An arginine on a loop of the target, a cupin from Streptomyces, stands out at the binding site: a 64-residue minibinder surrounds it with backbone hydrogen bonds and salt bridges. All complexes described here are computer models, and the binding outcomes drawn from them are predictions, not measurements.

Target sequence: MTNQKQCTVVRNGSYQGVQGGSFATGISARSAGALALCLHQLVMAAGSRGRPHLHEGHESAIFIQSGQVEVWHGPDLTEHVTLHAGDYIHIPADTPHLPVNTGDQDMVCLVARTDPQEQEGVRLLDLPAWLATRVGPLTVGNG

Starting binder sequence: LKITNQEVKERAQELMDEEGYTAEEAVEAIVEENGLDEEEKAYVIEINFDEDENGELFLDFFMQ

Modelled complex:
Amino acid sequence: MTNQKQCTVVRNGSYQGVQGGSFATGISARSAGALALCLHQLVMAAGSRGRPHLHEGHESAIFIQSGQVEVWHGPDLTEHVTLHAGDYIHIPADTPHLPVNTGDQDMVCLVARTDPQEQEGVRLLDLPAWLATRVGPLTVGNG
Amino acid sequence: LKITNQEVKERAQELMDEEGYTAEEAVEAIVEENGLDEEEKAYVIEINFDEDENGELFLDFFMQ
Repeated sequence: MTNQKQCTVVRNGSYQGVQGGSFATGISARSAGALALCLHQLVMAAGSRGRPHLHEGHESAIFIQSGQVEVWHGPDLTEHVTLHAGDYIHIPADTPHLPVNTGDQDMVCLVARTDPQEQEGVRLLDLPAWLATRVGPLTVGNG
Repeated sequence: LKITNQEVKERAQELMDEEGYTAEEAVEAIVEENGLDEEEKAYVIEINFDEDENGELFLDFFMQ
């Protein structure tokens, strides 16, 4: 009998964020055989933003380790929150959101999602004109 | 798709940071390594990359 379940340790994948952001090694189907979830670290450079998107059929739970991030969310991205270190946010499945780091420091967070392959099911959304004037042009990864 | 979006991001990050590839070169390497057709290539670019004001590709890190 050679088949037994074991805990899998995924150790330190230190990364400098040379490209203006980074994903760090975490828990996924690929790294640990996870069946229902993932957990990874995300670094979002100061002054950067993502793109409006949602995850079809997958919910997320995010913990802010350091820095801050503004999140526009909801059906037309009309809801707004600023998260600081120590804050958690739950993002239901199929919920539009747009993270923006308007701070002067990197934002570091841990992302859990009910997608063991991490980012399968992403649907990109248009950036509303009114929000484009508030968040400005993309500045992420202009390296 | 033969490769997940997270795998695309990790491979592109490795090529660009460790091998000195541009984002365009990283995309081409990933397409070749995984045998992606034109539609798959377009999807990979759409989800994982964006363009700066000069039309140059950069690796886009999705934030939650």

The arginine, target R51, is held by binder E46, I47, F49, D50 and D60, while the binder's first helix lies along target Y15, F23, R30 and E118 to E120. Every mutation is made in the binder, on the best design so far.

## Mutant 1

Q13K/I47K/M63Y alters Q13 in the first helix, which touches target Y15; I47 in the third, which contacts target R51, V122 and L124; and M63 in the C-terminal loop, which grazes target H53. Predicted affinity decreases. No reliable pose emerges, so the cause is unclear.

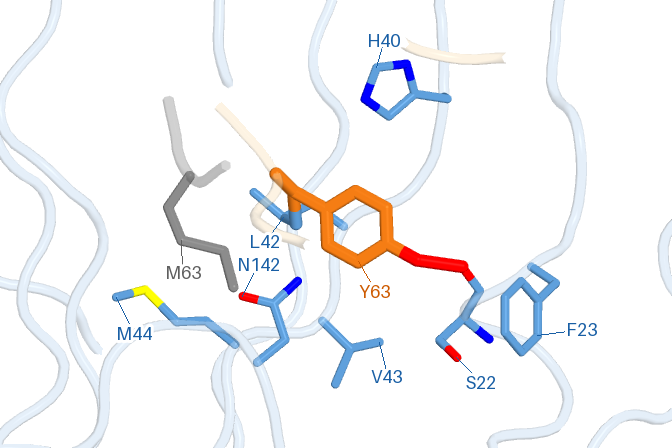
M63Y near target F23, L42 and M44, with the old side chain gray, the new one orange and target residues blue. In every panel, a dashed line is a polar contact in that particular model; a bond that most other predictions lack is treated as absent in the text.

## Mutant 2

E10K/Q13Y/I47H changes Q13 and I47 again and reverses the charge of E10, which forms a salt bridge from the first helix to target R30. Predicted affinity is lower. The pose is uncertain, though repulsion from R30 may contribute.

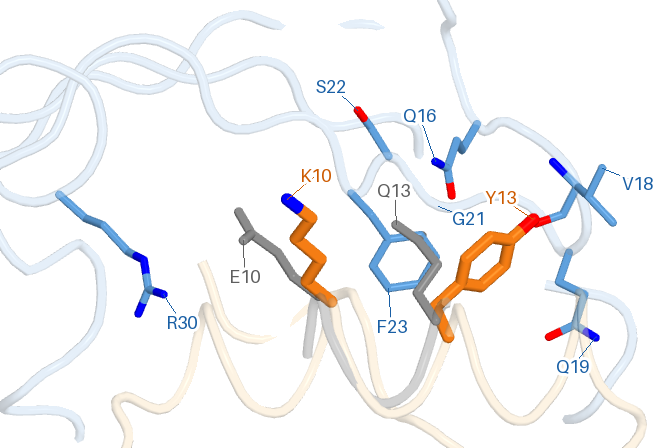
Q13Y and E10K near target V18, F23 and R30.

## Mutant 3

M63K replaces only the methionine that grazes target H53. Predicted affinity decreases sharply. The binder cannot be placed reliably; perhaps a charge is poorly tolerated among the hydrophobic residues nearby.

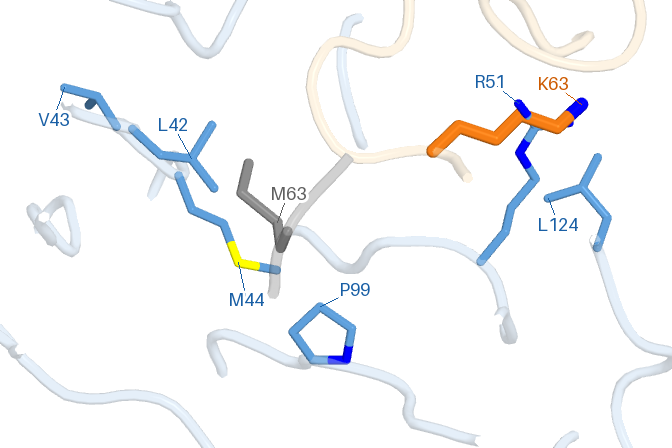
M63K laid onto the earlier pose, near target L42, M44, R51 and L124.

## Mutant 4

Q13D/F49I changes the glutamine against target Y15 and a strand residue whose backbone bonds to target R51. Predicted affinity is much lower. Without a dependable pose, contacts cannot explain the loss.

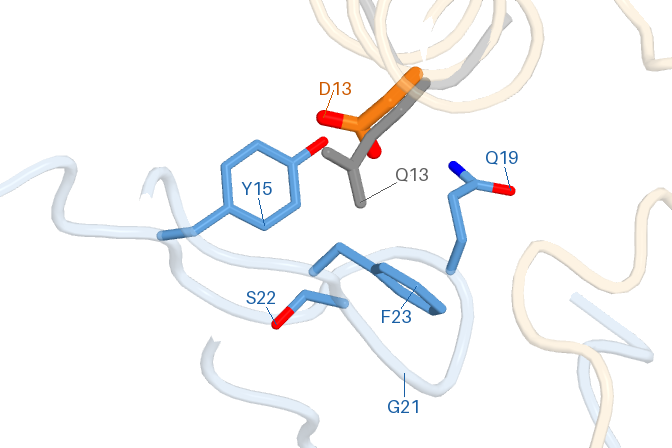
Q13D laid onto the earlier pose, near target Y15, Q19 and F23.

## Mutant 5

M16E replaces a first-helix methionine resting on target Q19. Predicted affinity is essentially unchanged, and the starting design is kept. The glutamate finds no lasting partner, suggesting that the old contact contributes little.

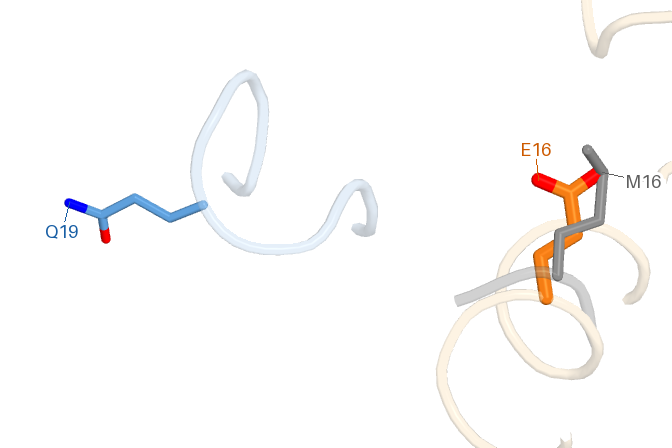
M16E beside target Q19.

## Mutant 6

Q6M/M63F alters Q6, which lies in the first helix against target F23 and E118, and the loosely engaged M63. Predicted affinity increases, making this the best design so far. The pose shifts: both new side chains touch target F23 and Q119, and binder Q64 reaches target P99. Better hydrophobic coverage of F23 is a plausible cause, though neither mutation is tested alone.

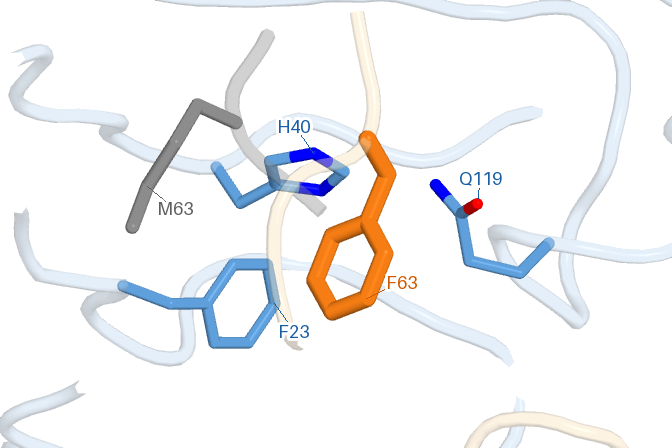
M63F near target F23, H40 and Q119, with the old binder laid onto the new pose.

## Mutant 7

F62Y adds a hydroxyl to a loop residue with no persistent target contact. The result is lower predicted affinity. The tyrosine only brushes target G50, and binder N5 stops packing against target Q119. In this pose, the hydroxyl may lack a partner.

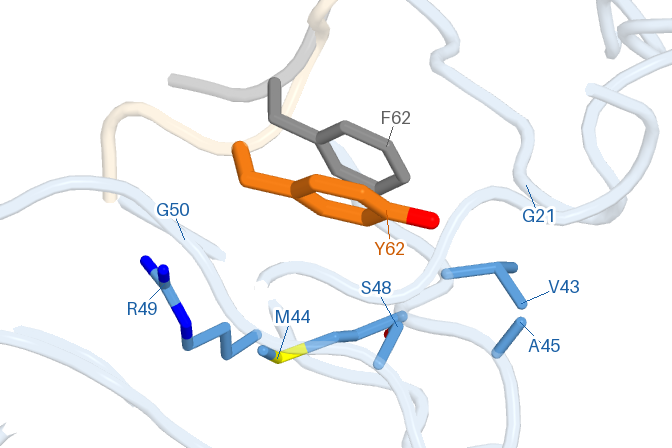
F62Y near target M44, S48 and G50.

## Mutant 8

Q64M changes the terminal residue, which touches target L42 and P99 while its backbone hydrogen-bonds to target H53, H55, H97 and R113. Predicted affinity increases greatly, and the mutation is carried forward. Methionine keeps those bonds, contacts target I62, P99 and G143, and adds a backbone bond to G143. A nonpolar side chain probably suits this pocket better than an amide, enough to offset the contacts that binder F49 and D50 lose with target R51.

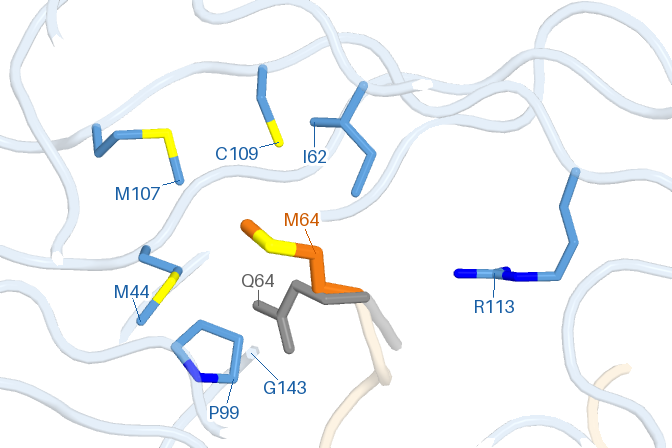
Q64M among target I62, P99, M107 and R113.

## Mutant 9

E51K/F61Y/F62Y alters a strand glutamate with no stable contact and two loop phenylalanines. F61 touches target Q19 and V140 to N142, and F62 now contacts target F23, Q119, N142 and G143. Predicted affinity is higher, and all three mutations are kept.

In a shifted pose, Y61 lies against target V18, S22 and F23, while K51 just reaches target L138. Y62 settles against target M44 and S48 to G50, hydrogen-bonding to S48 and the A45 backbone. These partners may explain why F62Y is tolerated here, but its own contribution is unresolved.

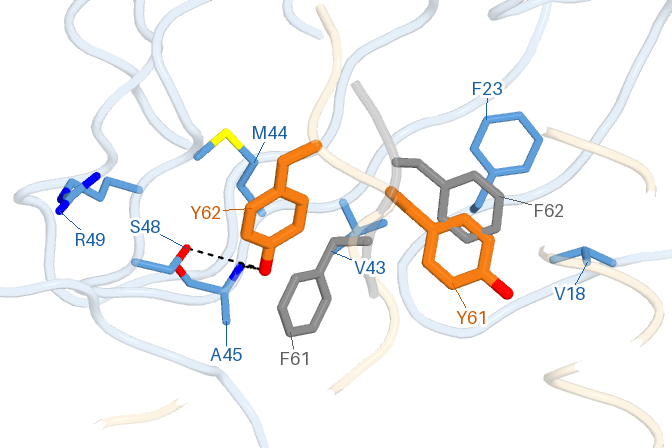
F62Y and F61Y near target V18, F23, A45 and S48.

## Mutant 10

Y61F removes the hydroxyl from the ring against target V18, S22 and F23. Predicted affinity decreases, supporting a role for F61Y in the preceding gain. Phenylalanine trades target V18 for G21. With no hydrogen bond evident for the tyrosine, its advantage may lie in ring placement.

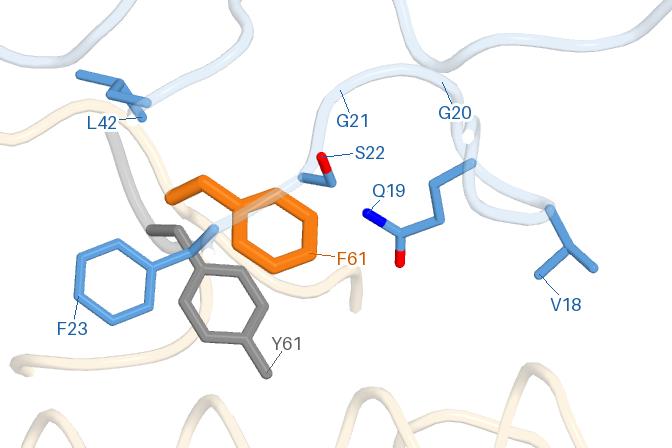
Y61F near target V18, G21, S22 and F23.

## Mutant 11

E10S shortens the glutamate that pairs with target R30 and now also hydrogen-bonds to target Y15 and touches G17 and V18. This mutant has lower predicted affinity. Serine keeps none of these contacts, probably because it lacks both reach and charge.

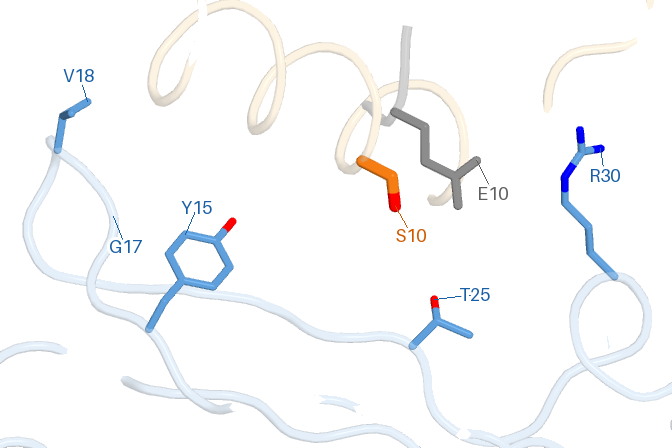
E10S near target Y15, V18 and R30.

## Mutant 12

Y62T removes the ring lodged against target M44 and the loop from A45 to G50. A decrease in predicted affinity follows. Threonine touches only G50 and appears too short to supply the tyrosine's packing or hydrogen bonds.

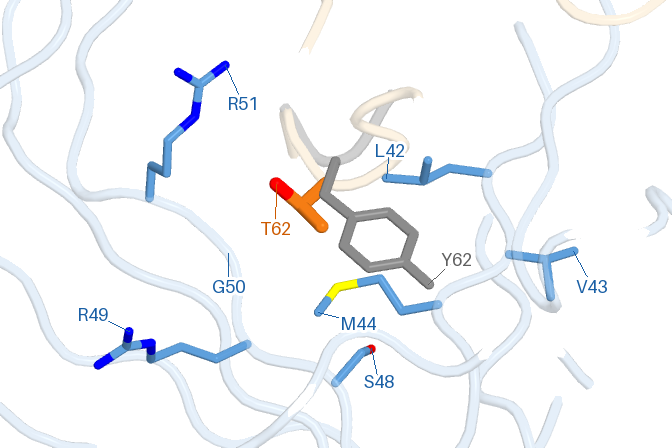
Y62T near target M44, S48, R49 and G50.

## Mutant 13

E7Q neutralizes a first-helix glutamate lying against target R30. Predicted affinity holds about level, and the mutation is not kept. Glutamine makes the same contact, so the charge seems dispensable.

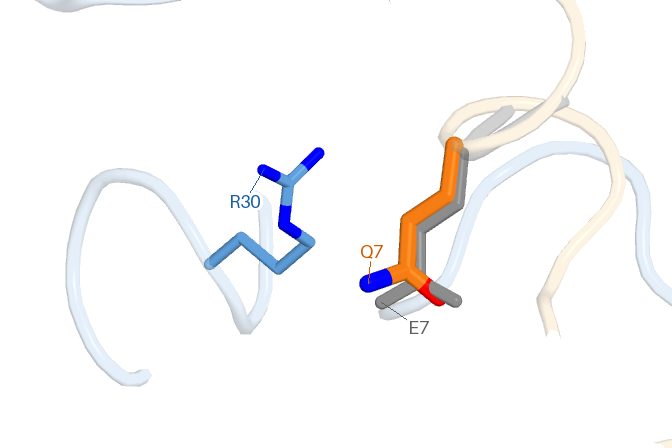
E7Q beside target R30.

## Mutant 14

N5Q lengthens a first-helix residue that hydrogen-bonds to target E120 and the Q119 backbone. There is little change in predicted affinity, and N5 stays. Glutamine retains only its backbone bond to E120, while binder T4 gains contact with target Q117. The lost bonds may be worth little, or the new contact may compensate.

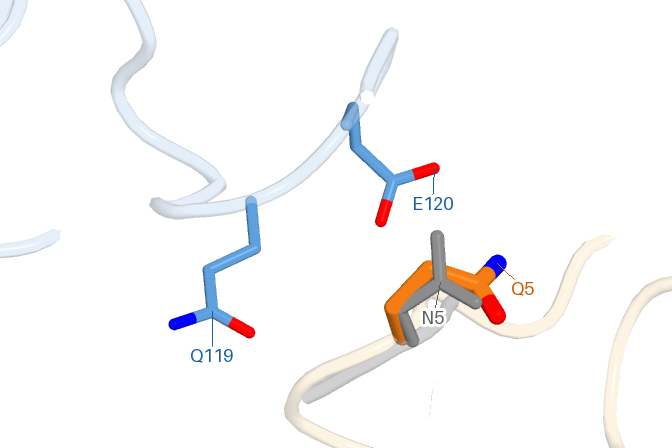
N5Q beside target Q119 and E120.

## Mutant 15

T4N/E10Y/K51W changes loop residue T4, against target E120; E10, bonded to target Y15 and R30; and K51, at the edge of target L138. Predicted affinity decreases steeply. N4 adds a hydrogen bond to target Q117, W51 remains peripheral, and Y10 moves onto target F23, A24 and T25. Losing the glutamate's bonds probably contributes, though the other mutations may also matter.

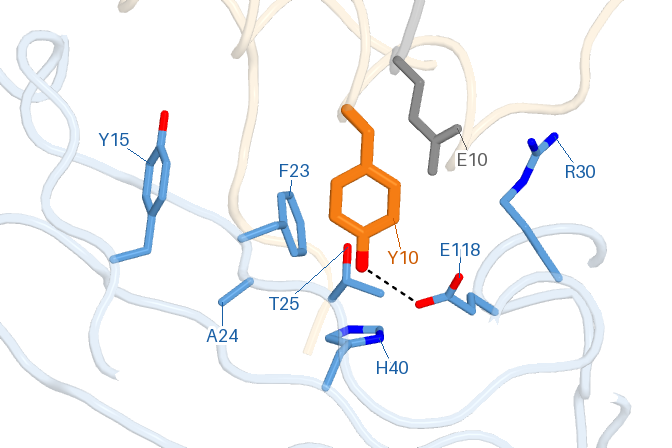
E10Y near target Y15, F23, T25 and R30.

## Mutant 16

E7Q/E10R replaces both glutamates that contact target R30. Predicted affinity is lower. Q7 keeps its contact, but R10 leaves target Y15 and R30 to hydrogen-bond with target T25 and the F23 backbone. Because E7Q alone has little effect, the charge reversal is the likely cause.

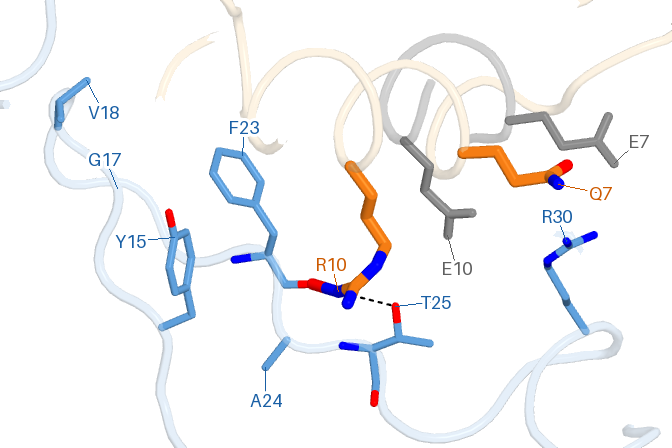
E10R and E7Q near target F23, T25 and R30.

## Mutant 17

E46F replaces a third-helix glutamate that touches target L124 and bonds through its backbone to target R51. Predicted affinity is far lower. Phenylalanine keeps both interactions, and although binder I47 loses target V122, the contacts do not readily explain so large an effect.

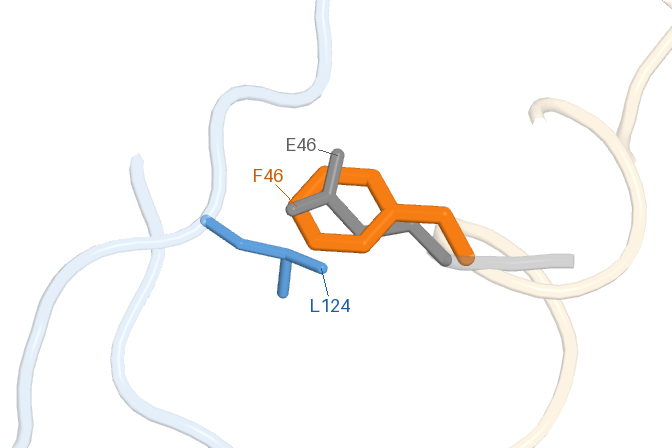
E46F beside target L124.

## What the predictions favor

The best design overall is mutant 9, which carries Q6M/E51K/F61Y/F62Y/M63F/Q64M. Its interface is confidently modeled, and its predicted affinity is far higher than that of the starting design.

Final binder sequence: LKITNMEVKERAQELMDEEGYTAEEAVEAIVEENGLDEEEKAYVIEINFDKDENGELFLDYYFM

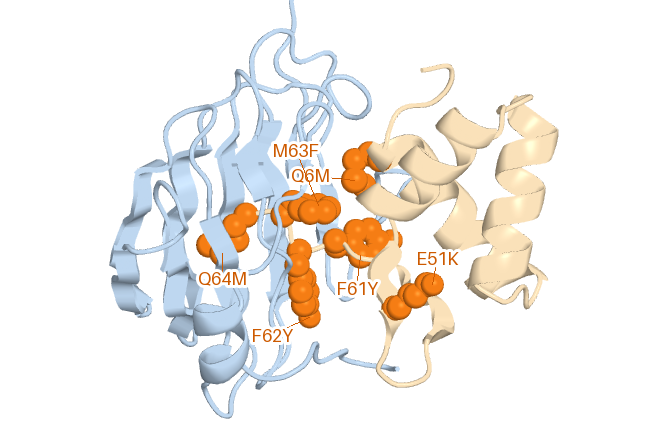
The whole final complex, with the target pale blue, the binder pale orange and side chains that differ from the start as orange spheres.

The predictions favor a C-terminal loop of aromatic and nonpolar side chains. The clearest gain comes from methionine at 64, which rests against target I62, V69 and P99 while its backbone bonds to the target's histidine cluster and R113. Tyrosine is preferred over phenylalanine at 61, beside target V18 and F23, and over threonine at 62, in a pose where it reaches target A45 and S48. Binder M6 and F63 are supported as a pair, ending up against target F23 and against target V122 and L124, respectively.

Elsewhere, the models favor keeping glutamate at 10, facing target Y15 and R30, and at 46, within the segment that surrounds target R51. Binder positions 5, 7 and 16 tolerate the substitutions tried. The predictions argue against lysine at 63, phenylalanine at 46, a short or positive residue at 10, and tyrosine at 62 when its hydroxyl has no partner.